The target is an ester cyclase from a Deltaproteobacteria bacterium.

Target sequence: MPADNKALVRRSIEFVNEHKRLPLELYAATYVYHLPSSSNVLDLARVIEIDAMFHAAFPDLHFTLEDIVAEGDKVAYRYTVRGTHMGDFMGLAATGKQILVTGTLTTRIADGKFQEDWENIDMLGLMQQLGVIPQLAQVAS

Starting nanobody, numbered sequentially along the chain: EVQLVESGGGLVQAGESLRLSCAASGSTSNPLLLGWYRQPPGKQREGVAAIFFGTIIEYAESVKGRFAISKANAKNTVYLQMNSLRPEDTAVYYCKVIPDFQVYWGQGTQVTVSS

Here is the predicted structure of the unmutated complex.
């Protein structure tokens, strides 16, 4: 049911905001995450590692659901995520800077579990806010 | 799985040039970051030059105008051209790539610049 699928997504977001980890019981054993720049996929074990890296880097990471739609077995939503950079993030030592970036995610749900995800997050904006990119502005005189 | 192999290091005189290469296996077409870092003797590892999102190039202030980073996409290889080398450029140079949120480092290549 599309309404049940939206509720599953809302429950997942609430769980992540509360517990700072994925609600693993909501994921299928065969779950895959599609990389936006590649034809490769990540399995659940790899996605858990990436999620843990984000929460270690941003212990106060918080997702706000901005809009959500559903059709058939898919739910698509857009979100805003906030956090403070307080741990290592892909080799960047903590900067203490706050981030605010947006993203979109489409998920396929079957048997009450997440099966596949397609996500795009504003990584350029993230890197700019963390100060990795300001050197470009300083170089341009 | 990505593996990185650096080459091109060695011993040179101040004022000379070297070209470092980093060949990546496990192909990545437009990584979040592709770059060079170095660890001088007794110091922390520091950034030297990087390409972000395949197009945005950054250099450490100490190497601007002397070093140039480039890539050959068909060879899955990143280069660091190091001109006008100075003794303070002496370090182990490491290649780094971040294709999809996972950090990969090479094993490093020694560059020694004698006065």

Every structure and every effect described here comes from computation rather than measurement.

## Step 1: Positions 32, 52 and 59

We begin with L32V+F52R+Y59D, which is strongly disfavored by the calculation. In the starting design, our template, Leu32 of CDR1 rests against the target's Met90 and Met123. Phe52 of CDR2 lies on the target's Val132 and Ile133, while Tyr59 makes no lasting contact.

The variant cannot be placed reliably on the target. Shortening a leucine and putting a charge against hydrophobic residues are both plausible costs, but we cannot separate the three substitutions. The template stays.

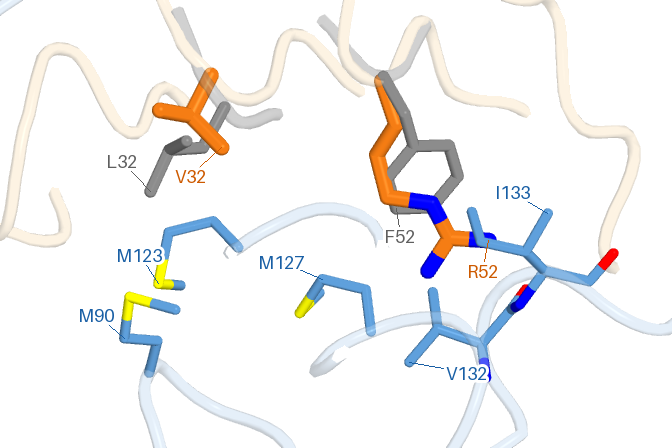
F52R and L32V, laid onto the earlier pose near target Met90, Met123, Val132 and Ile133, with old side chains in gray, new ones in orange and target residues in blue. Only one of the repeated predictions is pictured each time, with dashes for its possible hydrogen bonds; the discussion ignores those that don't recur across predictions.

## Step 2: Positions 34 and 98

L34V+I98N is predicted to diminish binding. The nanobody's Leu34 has no steady partner on the target, whereas Ile98, in CDR3, leans on Met90 in a target loop. Asparagine offers that methionine a polar amide in place of hydrocarbon, and valine might alter the nanobody's own packing. Either could explain why no convincing pose emerges, and neither is kept.

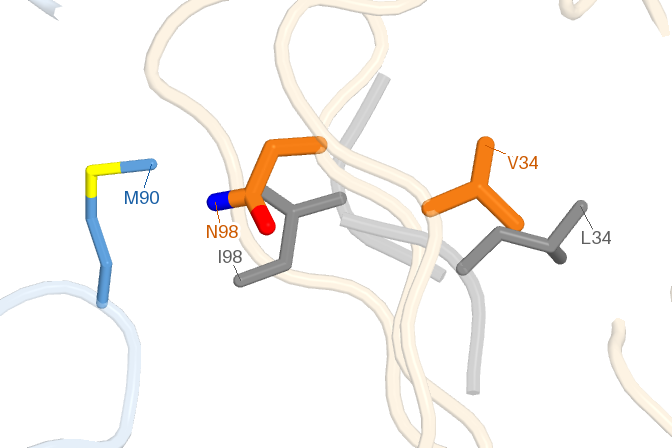
I98N and L34V, shown with target Met90.

## Step 3: Positions 52 and 101

The calculation also disfavors F52L+F101L. Phe101 of CDR3 sits among the target's Ile50, Phe54, Met90 and Met123, a hydrophobic cluster built largely from helices, and the nanobody's Phe52 covers target Val132 and Ile133.

With leucine at both positions, the pose becomes uncertain. Leucine is still hydrophobic, so size or flatness may matter for at least one of them. We keep both rings.

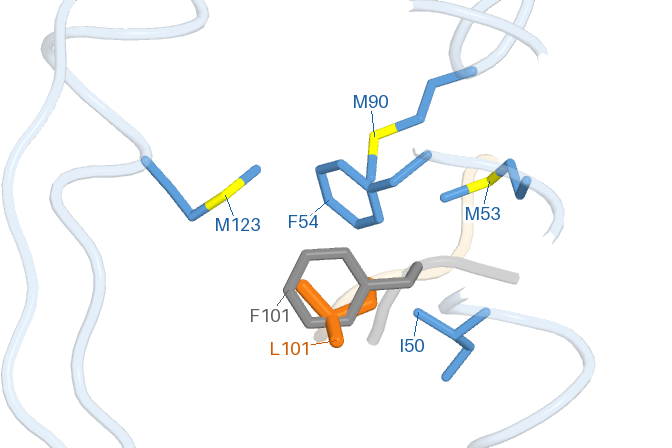
F101L beside target Ile50, Met53, Phe54, Met90 and Met123.

## Step 4: Positions 56, 58 and 102

I56S+E58S+Q102N is predicted to be highly damaging. In the template's CDR2, Ile56 grazes the target's Leu124 and Leu136, and Glu58 lies against that same Leu136. Over in CDR3, Gln102 rests on the target's Arg46.

All three replacements are shorter, and the model finds no dependable arrangement for the complex. Perhaps too much peripheral contact disappears at once. The template is unchanged.

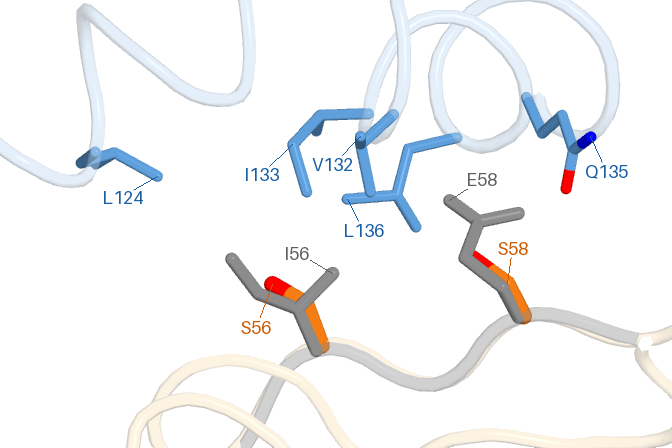
E58S and I56S, laid onto the earlier pose near target Leu124, Ile133 and Leu136.

## Step 5: Positions 32, 57 and 59

For L32A+I57L+Y59W, the predicted effect is severely deleterious. Alanine removes most of the side chain with which the nanobody's Leu32 reaches target Met90 and Met123. Ile57 and Tyr59 of CDR2 have no consistent target contacts to lose.

Again there is no trustworthy pose. This variant shares changes at both 32 and 59 with step 1, so we cannot single out either position, and we set it aside.

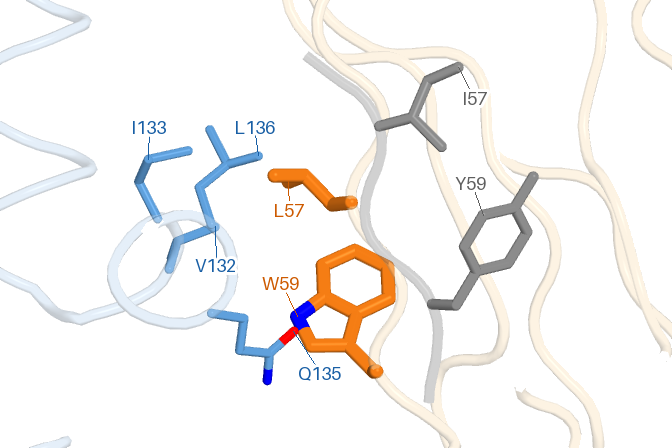
Y59W and I57L, laid onto the earlier pose near target Val132, Ile133, Gln135 and Leu136.

## Step 6: Position 98

Now consider I98N alone: it is predicted to diminish binding. The nanobody gives up the isoleucine that meets target Met90, and its placement becomes unreliable. So this substitution is enough to give the kind of loss seen in step 2. In this template, the hydrophobic contact appears to help anchor CDR3, and Ile98 stays.

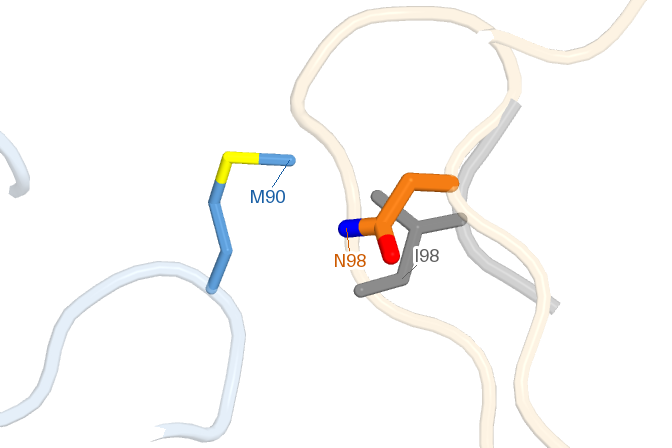
I98N next to target Met90.

## Step 7: Positions 58 and 102

E58T+Q102R is predicted to boost binding greatly. The nanobody's Glu58 lay against target Leu136, while the threonine only brushes target Pro134. Arg102 retains the glutamine's contact with target Arg46 and adds a salt bridge to Glu49 in the same helical region. The nanobody's Asp100 also gains a backbone hydrogen bond with Arg46.

Notice that two positive charges now sit close together. The salt bridge may more than repay that cost, although removing a charge from beside a hydrophobic target segment could contribute too. The pair becomes the new template.

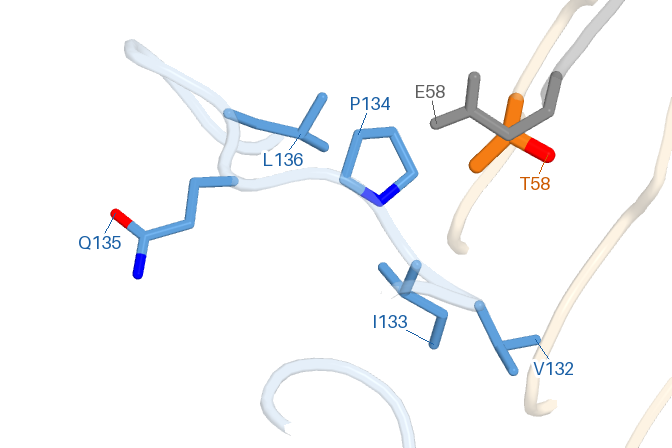
E58T beside the target segment from Val132 to Leu136, including Pro134.

## Step 8: Position 33

The single substitution L33E is predicted to be advantageous. Neither leucine nor glutamate at this CDR1 position holds a steady contact with the target, so the contacts do not explain the gain. An indirect effect on the nanobody's loops is possible. Glu33 joins the template.

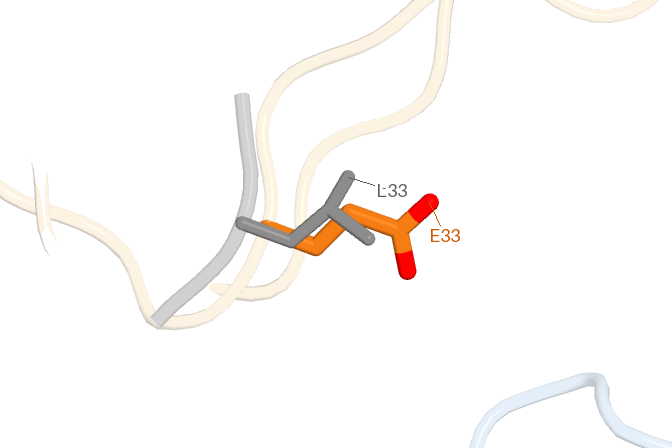
L33E, with no target residue close enough to be drawn.

## Step 9: Position 53

F53G is disfavored by the calculation. In the template, Phe53 of CDR2 spans the target's helical Met123 and Leu124 and its loop residue Ile133. Glycine keeps only a faint touch on Leu124, and the pose shifts.

The nanobody's Leu32 picks up target Met123 and Met127, and its Ile56 picks up Ile133. But its Phe52 loses Met127, and its Asp100 loses both a backbone hydrogen bond and a salt bridge to Arg46. The ring seems to help position the whole nanobody, though glycine's flexibility may also matter. We retain Phe53.

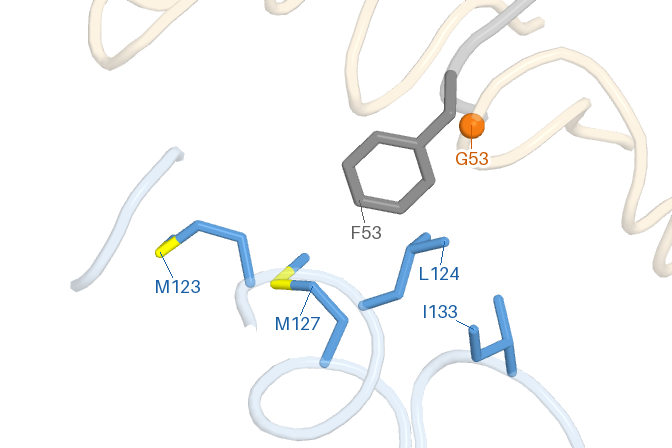
F53G with target Met123, Leu124, Met127 and Ile133.

## Step 10: Position 101

F101P is predicted to be very damaging. The template's Phe101 nestles among target Ile50, Met53, Phe54, Met90 and Met123. Proline has far less reach and constrains the CDR3 backbone, and either property could explain why the model no longer settles on a pose. The phenylalanine stays.

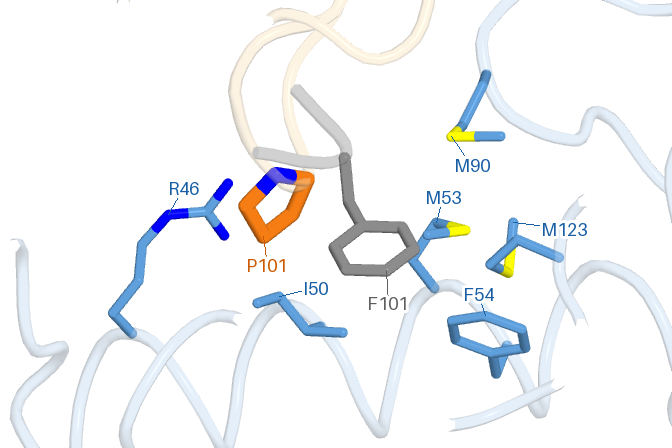
F101P, laid onto the earlier pose among target Ile50, Met53, Phe54, Met90 and Met123.

## Step 11: Position 101 again

The calculation strongly disfavors F101I. Isoleucine still contacts target Ile50, Met53, Phe54 and Met90, but it misses Met123. Next door, the nanobody's Asp100 loses its backbone hydrogen bond with target Arg46.

Taken with proline, and with leucine in step 3, this suggests that the cluster needs a side chain large and flat enough to span it. We leave the template as it is.

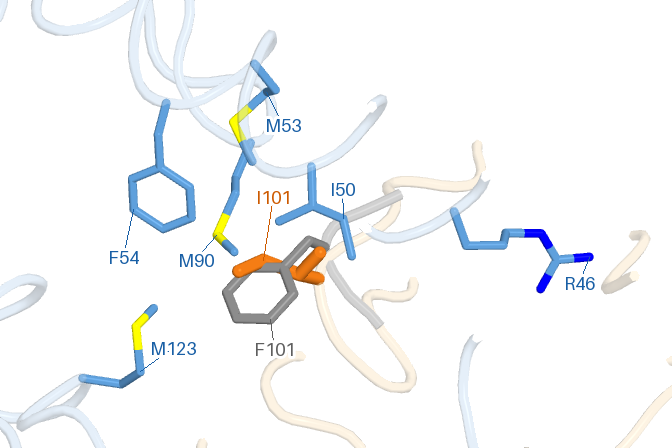
F101I with target Arg46, Ile50, Met53, Phe54, Met90 and Met123.

## Step 12: Positions 52, 98 and 99

F52W+I98N+P99I is predicted to be beneficial. Trp52 meets the same target residues as the phenylalanine, Met127, Val132 and Ile133, with a broader ring. Asn98 only skims target Met90, and Ile99 lightly touches target Arg46, where the proline had no steady contact. The nanobody's Thr58 gains contact with Ile133, while its Asp100 loses the salt bridge to Arg46.

Recall that I98N alone was disfavored in the starting design. Its cost may be outweighed here, or may vanish in the altered surroundings, for example with the neighboring proline gone. We cannot assign the credit, and all three substitutions enter the template.

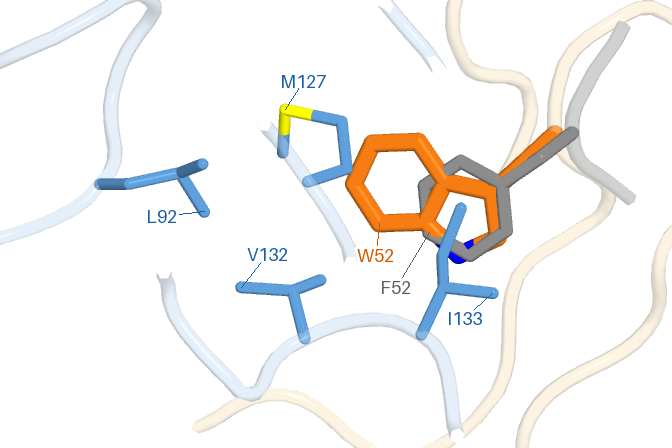
F52W with target Leu92, Met127, Val132 and Ile133.

## Step 13: Positions 29, 32 and 56

S29A+L32Y+I56L is predicted to be deleterious. The nanobody's residue 29 has no steady target contact in either form. Tyr32 meets target Met123 where the leucine met Met90, and Leu56 meets target Ile133 where the isoleucine met Leu124. Contacts are traded, and the new ones may simply fit less well. None of these changes is carried forward.

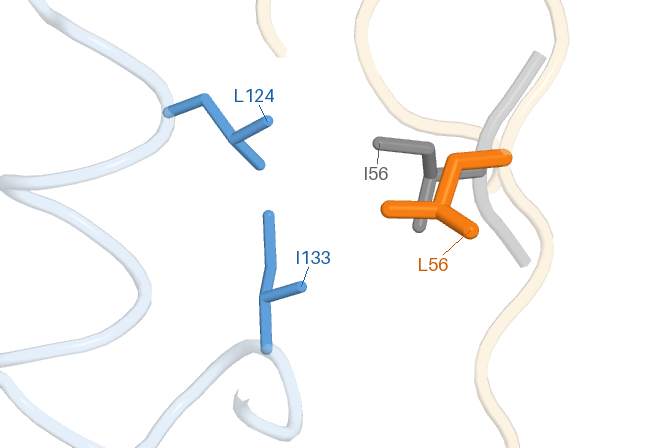
I56L with target Leu124 and Ile133.

## Step 14: Positions 58 and 100

With T58L+D100F, predicted binding diminishes sharply. Leu58 keeps the threonine's contact with target Ile133 and adds Pro134. Phe100, like the aspartate, lies against target Leu35 and preserves the backbone hydrogen bond with Arg46. The nanobody's Phe53 even gains target Met127.

These contacts do not account for the loss. One possibility is that a negative charge near Arg46 helps even without a salt bridge. The template keeps Thr58 and Asp100.

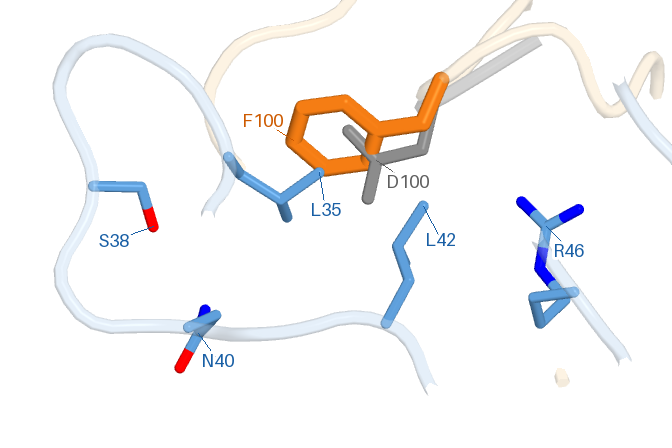
D100F with target Leu35, Ser38, Asn40, Leu42 and Arg46.

## Step 15: Positions 53, 96 and 102

F53Y+K96R+R102T is heavily disfavored by the calculation. Where Phe53 sat firmly on target Met123, Leu124 and Ile133, tyrosine only grazes Ser37 and the stretch from Ile121 to Leu124. Arg96 preserves the lysine's hydrogen bond to the backbone of target Met90. Thr102 hydrogen-bonds to target Arg46 but gives up the salt bridge with Glu49.

The pose shifts: the nanobody's Trp52 trades target Val132 for Leu124, its Leu32 gains Met123, and its Asp100 hydrogen-bonds to Asn40. The displaced ring and the missing salt bridge are both plausible causes. The template stands.

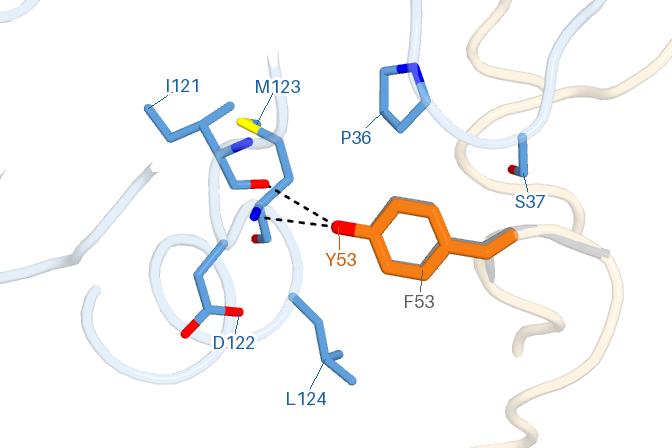
F53Y, with the old binder laid onto the new pose, near target Ser37, Ile121, Asp122, Met123 and Leu124.

## What the predictions favor

The best design is the template from step 12, carrying L33E+F52W+E58T+I98N+P99I+Q102R. It has a confidently modelled interface and is predicted to bind far better than the starting nanobody.

Final sequence: EVQLVESGGGLVQAGESLRLSCAASGSTSNPLELGWYRQPPGKQREGVAAIWFGTIITYAESVKGRFAISKANAKNTVYLQMNSLRPEDTAVYYCKVNIDFRVYWGQGTQVTVSS

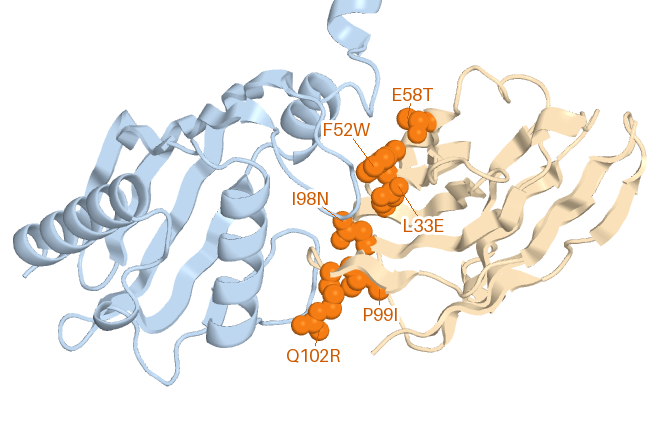
The final complex, with the target in pale blue, the binder in pale orange and side chains that differ from the start as orange spheres.

The predictions favor aromatic side chains on this target's hydrophobic surfaces. The clearest case is the binder's Phe101, among target Leu35, Ile50, Met53, Phe54, Met90 and Met123. The binder's Phe53 covers target Met123, Leu124 and Ile133, and its Trp52 covers Met127, Val132 and Ile133, flanked by the binder's Ile56 and Thr58. Target Met90 is held by the binder's Leu32 and Val103, with a hydrogen bond from Lys96 to its backbone.

At the charged edge, the favored design pairs its Arg102 with target Glu49 and keeps its Asp100 by target Arg46, though neither choice is tested alone. Its Glu33 is favored without a steady target contact.

The calculations argue against shrinking the rings at binder positions 53 and 101. More tentatively, they discourage a charge at 52, replacing Leu32, and adding hydrophobic bulk at 58 and 100 together. For this target, they favor well-fitted hydrophobic anchors with complementary charges at the rim.